Mutating a nanobody against an ArnR1-like winged helix protein

The target is an ArnR1-like winged helix-turn-helix domain-containing protein from unclassified Nitrososphaerota.

Target sequence: MNPRSRTDIAAQILQAASESITRTSAMYNAFVSYDQLKEYLTILTENGLLEYDRQLQTYRTTEKGLMFVRAYHDPEKHLVKMPQ

Starting nanobody, numbered sequentially: QVQLQESGGGLVQAGGSLRLSCAASGGTSSIYAMGWFRQAPGKEREFVAASDLGVGFTYYADSVRGRFTISRDNAKNTVYLEMNSLKPEDTAVYYCAAQSPDSWTLSRREEYDFWGQGTQVTVSS

Here is the predicted structure of the unmutated complex.
């Protein structure tokens, strides 16, 4: 069994957030520590894959993030690249 | 064995800009991320910025976010740190670092296997 890569963890968070989730739910779904989750949420938000709703305090995967998840699951792709 | 060579350090006045470069050589096909750490006298080495060399994720320490930009040129196995709006507290030796195994985070010093010699950045008032 191979350890999860950064791409694996990113995809897990983006998939879980396809229908808006809280920070606590994202931590549970991705099996990561609080400090690791903070880093990933920051990375995904700043790269436009995830967006934060301040009023609801939830995260939702953007259209760009959904493109990333689709590429990640595509059996004909060997490497996942950042969507434009 | 991977070797990292920093350049671009120097003396600059507050509010100024510098661009650091880090060229990687020797076995570079196994590098999964490159980044920058810094160490001021009497302090521990701290994370500044890093880039994933696969997907292209970038991550910054809060203290530099919005002022520093990390970028890369994969053809040259080189990463750059564009430092703008420099402050005296940015004064430090800046070290380039690289991760050989794919790691969960970009910001943890312990997950970087290769280190450069460091380049001094001094920001005067």
């Amino acid at each position: 069994m191979n350890p999860r890569s950064r791409t694996d963890i990113a995809a897990q968070i983006l998939q879980a957030a396809s229908e808006s989730i809280t920070r606590t739910s994202a931590m549970y779904n991705a099996f990561v520590s609080y400090d690791q989750l903070k880093e990933y949420l920051t990375i995904l938000t700043e790269n436009g894959l995830l967006e934060y709703d301040r009023q609801l305090q939830t995260y939702r995967t953007t259209e760009k993030g959904l493109m990333f998840v689709r590429a990640y699951h595509d059996p004909e792709k060997h490497l996942v690249k950042m969507p434009q | 064995q991977v070797q990292l060579q920093e350049s671009g350090g120097g003396l600059v006045q507050a509010g100024g800009s510098l661009r650091l470069s880090c060229a990687a050589s020797g076995g570079t096909s196994s590098i999964y991320a490159m980044g920058w750490f810094r160490q001021a006298p009497g302090k521990e080495r701290e994370f500044v910025a890093a880039s994933d060399l696969g997907v292209g994720f970038t991550y910054y320490a809060d203290s530099v976010r919005g002022r520093f930009t990390i970028s890369r040129d994969n053809a040259k196995n080189t990463v750059y740190l564009e430092m703008n709006s420099l402050k005296p507290e940015d004064t430090a030796v800046y070290y380039c670092a690289a991760q050989s195994p794919d790691s969960w985070t970009l910001s943890r010093r312990e997950e970087y296997d290769f280190w450069g010699q460091g380049t001094q950045v001094t920001v005067s008032s």

All structures and binding effects here are computed and would need confirming by experiment.

We begin with F57Y/L106R. The nanobody's Phe57, in CDR2, rests against the target's Ala10, Ile43, Leu44, Phe68 and Met82, while Leu106, in CDR3, lies against target Arg6 and hydrogen-bonds to Glu39 through its backbone. In predicted binding, this variant is a big step backward from the starting design, our baseline. No reliable pose emerges. A hydroxyl in a greasy patch could be responsible, as could one arginine beside another.

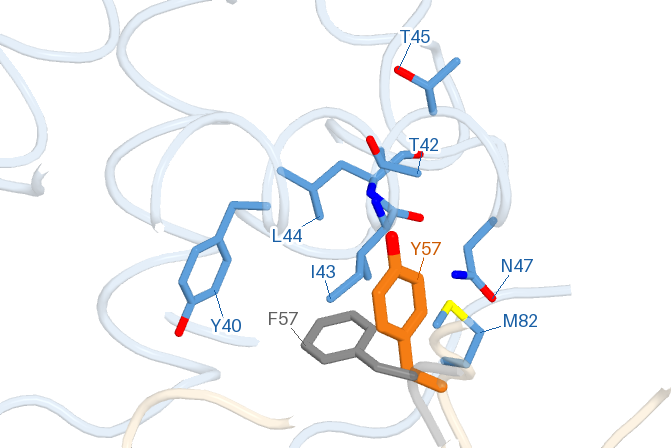
F57Y laid onto the baseline pose near target Ile43, Leu44 and Met82, with the old side chain gray, the new one orange and target residues blue. Throughout, dashed lines are the polar contacts of just the one model drawn; the text goes by what most predictions agree on, which may be fewer bonds.

T58A/L106I changes the same leucine along with CDR2's Thr58, which grazes the target's Ile43 and Asn47. This is probably a far worse binder, with no dependable placement. Isoleucine branches nearer the backbone and might fit poorly, but losing the threonine could matter too.

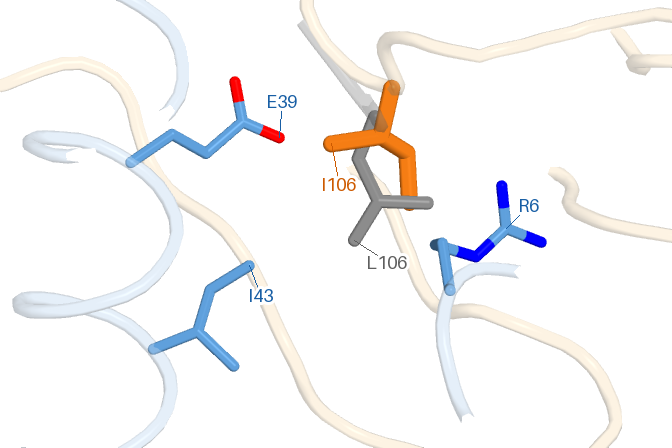
L106I on the baseline pose, with target Arg6, Glu39 and Ile43.

D52N/T58P pairs another Thr58 mutation with one at Asp52, a CDR2 residue salt-bridged to the target's Arg6. The prediction classes it as strongly affinity-reducing, and the pose is uncertain. Asparagine gives up the charge and proline constrains the backbone, so either could explain it.

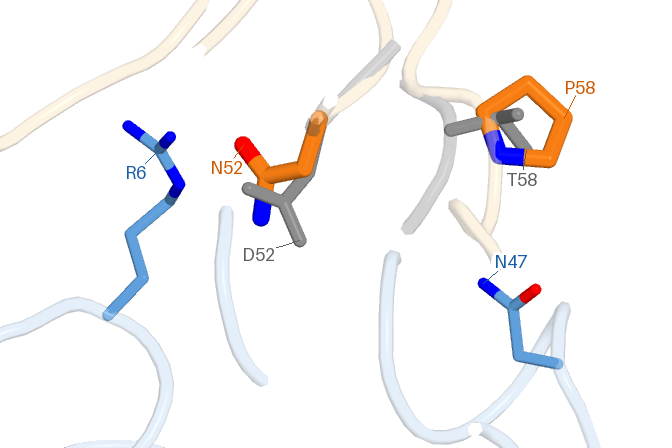
D52N/T58P on the baseline pose, with target Arg6 and Asn47.

W104K replaces a CDR3 tryptophan that touches the target's Arg4, Ile9, Val32 and Gln36 and hydrogen-bonds to the Arg4 backbone. Incorporating it is expected to boost affinity, and it becomes the baseline. Lysine keeps only the Ile9 contact and the position's backbone hydrogen bond to Tyr40. The contacts don't explain the gain, but the large ring appears dispensable.

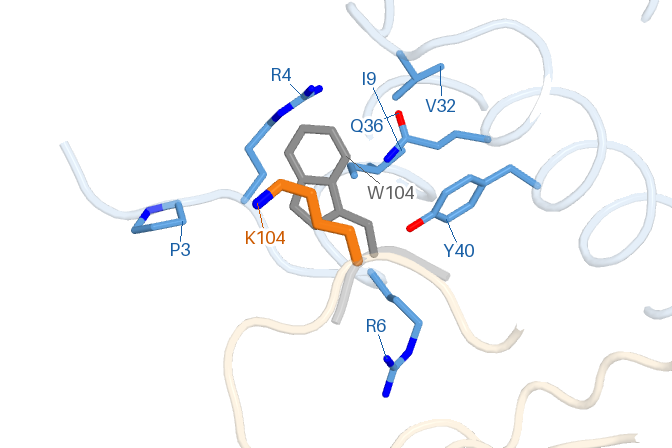
W104K among target Arg4, Ile9, Val32, Gln36 and Tyr40.

Y59K/K104E changes that new lysine and CDR2's Tyr59, which lies across the target's Glu39, Thr42 and Ile43. Modelled binding falls far below the baseline, without a trustworthy pose. Glutamate at 104 may suit this spot poorly, although the simultaneous loss of the tyrosine clouds that reading.

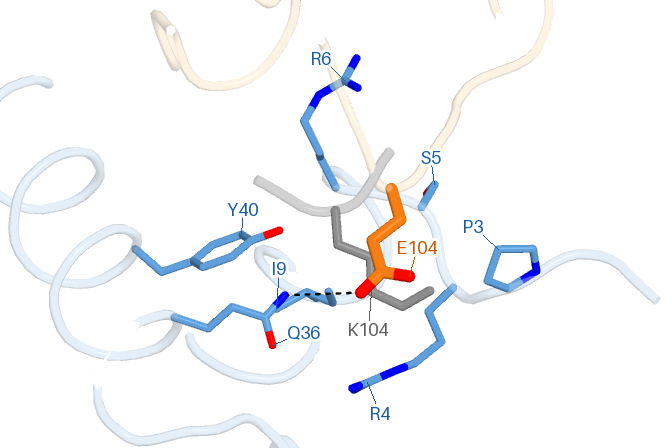
K104E near target Arg4, Arg6, Ile9 and Tyr40.

Q99K mutates a CDR3 glutamine that hydrogen-bonds to the target's Arg6. The result is likely a much weaker binder, and the model cannot place it with confidence. Lysine cannot accept a hydrogen bond from arginine, and their positive charges would be expected to repel.

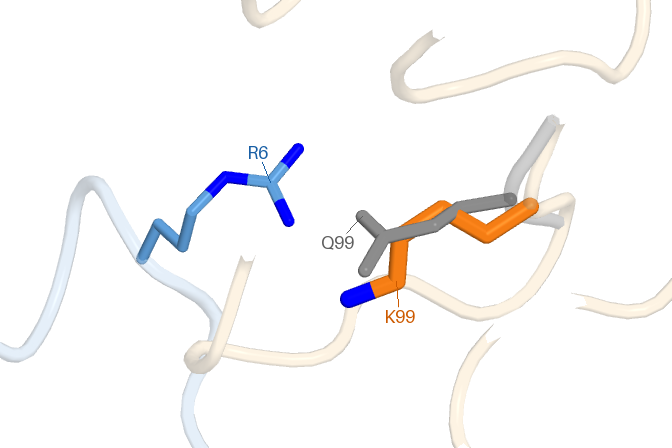
Q99K on the baseline pose, with target Arg6.

V55I enlarges a CDR2 valine that sits against the target's Phe68, Val80 and Met82. It is predicted to be affinity-neutral, so valine stays. Isoleucine touches Thr7 and Phe68 and forms a backbone-to-backbone hydrogen bond with Met82, apparently trading one set of contacts for an equivalent one.

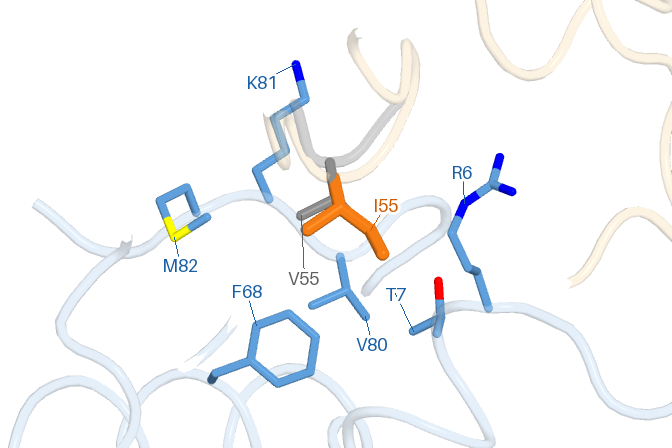
V55I with target Thr7, Phe68, Val80 and Met82.

F57L/Y59W alters two CDR2 aromatics: Phe57, whose hydrophobic patch on the target now includes Leu49, and Tyr59, over target Thr42 and Ile43. Together they should sharply reduce affinity, according to the prediction. No convincing pose is found. Leucine may underfill the patch, or tryptophan may crowd the neighboring helix.

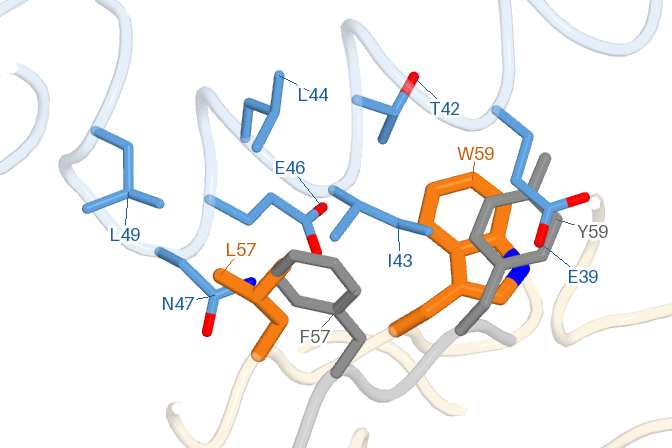
F57L/Y59W with target Glu39, Thr42, Ile43, Leu44 and Leu49.

Y59R/S103G changes the tyrosine again, along with CDR3's Ser103, whose backbone hydrogen-bonds to the target's Arg6. For computed binding this is an improvement, and both mutations join the baseline. Arg59 forms salt bridges with target Glu39 and Glu46 while still lying against Thr42 and Ile43. Gly103 makes only glancing contact. Elsewhere, Val55 reaches target Thr7, Phe57 reaches Arg6 and the Thr58 backbone bonds to Asn47, while Lys104 leaves Ile9. The salt bridges are a plausible cause, though this pair cannot establish that.

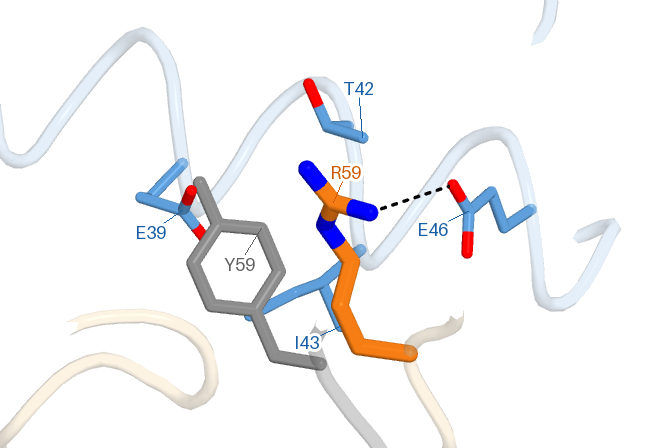
Y59R with target Glu39, Thr42, Ile43 and Glu46.

G54Y/K104L mutates CDR2's Gly54, which brushes the target's Val80, and Lys104, whose backbone now bonds to target Arg6 and Tyr40. This variant probably binds far worse, and its position on the target is unresolved. Tyrosine could be too bulky at 54, or leucine could unsettle CDR3.

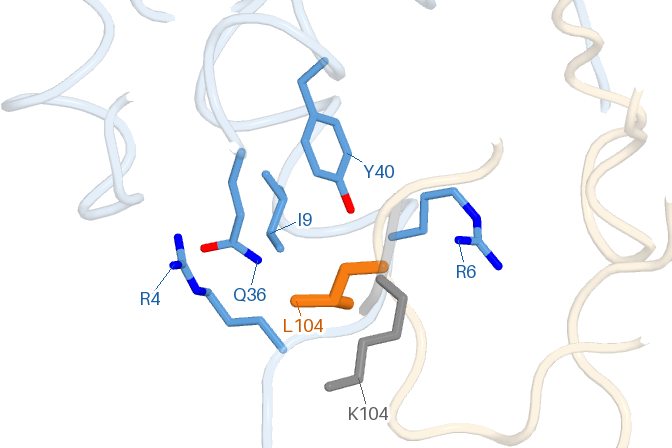
K104L on the baseline pose, with target Arg6, Ile9 and Tyr40.

G54N/P101S changes the same glycine and CDR3's Pro101, which has no lasting contact with the target. The pair comes out as affinity-enhancing in the prediction and is carried forward. The Asn54 backbone hydrogen-bonds to the target's Lys81, Val55 loses its contact with Val80, and Ser101 still has no steady partner. The new bond may help, as might a less constrained CDR3.

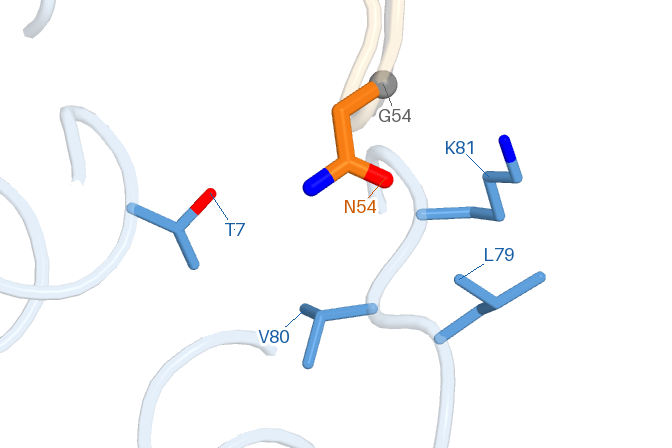
G54N with target Thr7, Leu79, Val80 and Lys81.

R59Y puts tyrosine back in place of the arginine bridging the target's Glu39 and Glu46. This is expected to reduce affinity, so the baseline stands. Tyrosine touches Glu39, Thr42 and Ile43 but makes no salt bridges, and CDR2 loses its backbone bonds to target Lys81 and Met82. New CDR3 contacts, including a salt bridge from Asp102 to target Arg6, evidently don't compensate. This single mutation shows that Arg59 itself contributes in the model.

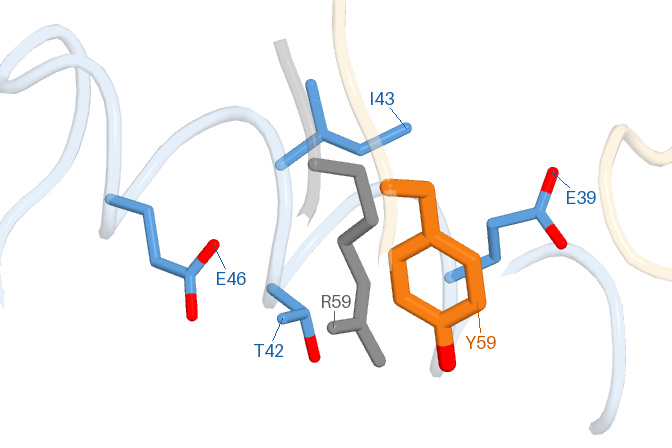
R59Y with target Glu39, Thr42, Ile43 and Glu46.

D102L replaces a CDR3 aspartate that touches the target's Ser5 and hydrogen-bonds to the Arg6 backbone. In terms of predicted binding, it is a major setback, leaving no reliable pose. Leucine's side chain cannot make that bond and offers no negative charge to this basic stretch of the target.

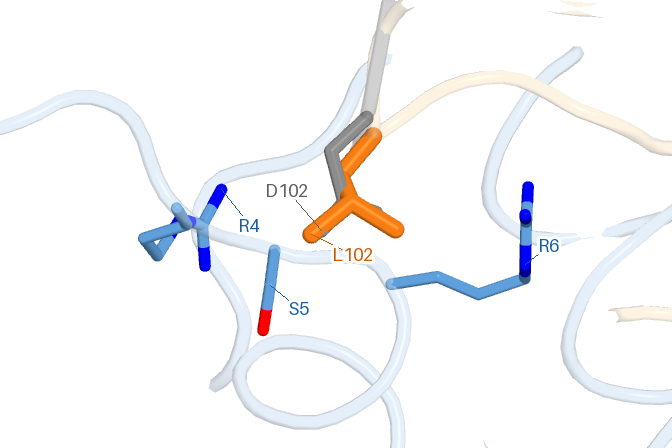
D102L on the baseline pose, with target Arg4, Ser5 and Arg6.

A33D/D102H changes that aspartate together with CDR1's Ala33, which only just reaches the target's Arg6. It is probably a much poorer binder. Asp33 does form a salt bridge with Arg6, but His102 holds no steady contact, Gln99 loses its bond to Arg6, and Thr105 leaves target Gln36 and Tyr40. CDR3 gains backbone bonds to Arg6 and Glu39, apparently too little in exchange. Losing Asp102 is a reasonable suspect, given D102L, though Asp33 may also displace Gln99.

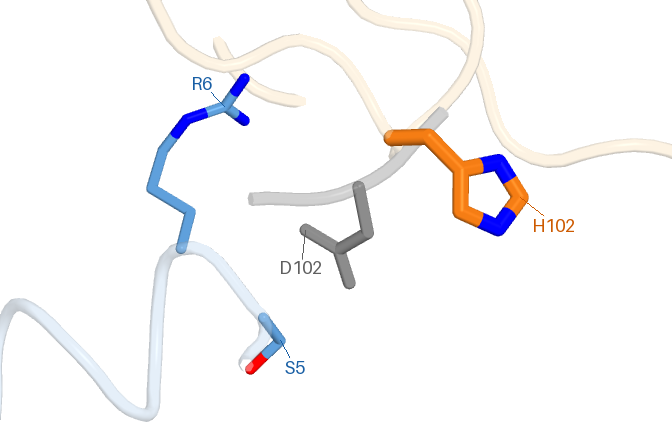
D102H with target Ser5 and Arg6.

R59I puts a branched hydrocarbon in place of the arginine paired with the target's Glu39 and Glu46. The computed effect is strongly affinity-reducing. Isoleucine touches Glu39, Thr42 and Ile43 without salt bridges, and Phe57 slips away from target Arg6, Asn47 and Leu49. As with tyrosine, new CDR3 contacts appear but seem unable to make up the loss.

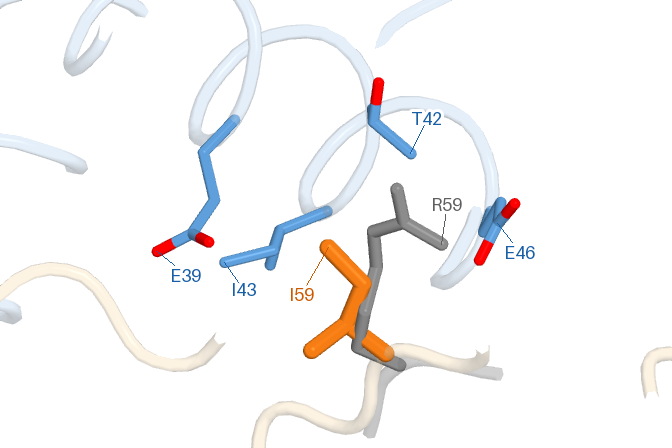
R59I with target Glu39, Thr42, Ile43 and Glu46.

F57W/G103Q enlarges the ring in the target's hydrophobic patch and adds a side chain at Gly103, which skims the target around Arg4 to Arg6. Incorporating both is predicted to leave affinity about the same, and neither is kept. Trp57 holds most of the patch, gaining Thr7 but losing Arg6 and Met82, while Gln103 touches target Pro3 and Arg4. Backbone bonds to the target are gained in CDR3 and lost in CDR2, so the changes may cancel.

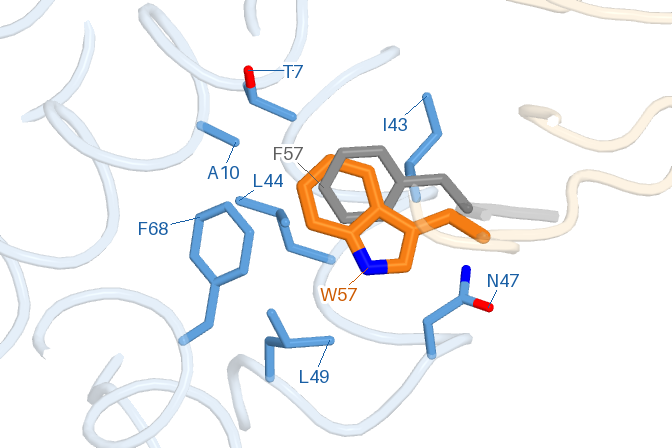
F57W with target Thr7, Ala10, Ile43, Leu44, Leu49 and Phe68.

The best design overall carries G54N/Y59R/P101S/S103G/W104K. It is predicted to bind far better than the starting nanobody, with moderate confidence in the modelled interface.

Final sequence: QVQLQESGGGLVQAGGSLRLSCAASGGTSSIYAMGWFRQAPGKEREFVAASDLNVGFTRYADSVRGRFTISRDNAKNTVYLEMNSLKPEDTAVYYCAAQSSDGKTLSRREEYDFWGQGTQVTVSS

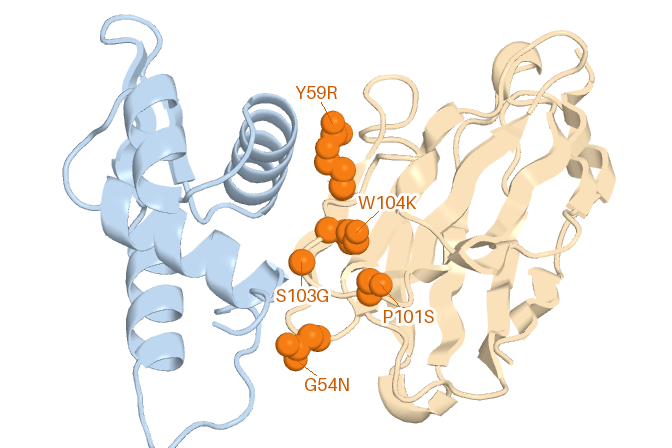
The final complex, with the target pale blue, the nanobody pale orange and the mutated side chains as orange spheres.

The predictions favor a binder that surrounds the target's Arg6 with acidic and hydrogen-bond-accepting side chains: Asp52, Gln99 and Asp102, supported by the backbones of Tyr32 and Lys104 and by packing from Leu106. They favor an aromatic ring at 57 for the target patch around Ile43, Leu44 and Phe68, with valine or isoleucine nearby at 55. For the target's Glu39 and Glu46, they prefer arginine at 59, alongside Ser107 bonding to Glu39 and framework Arg65 pairing with Glu46. At 104, lysine is preferred to tryptophan, for reasons that remain unclear.

The clearest things to avoid, by these predictions, are lysine at 99, leucine at 102, and replacing Arg59 with an uncharged residue such as tyrosine or isoleucine. Mutations at 52, 58 and 106 also deserve caution, though they fared badly only in pairs and cannot be blamed individually.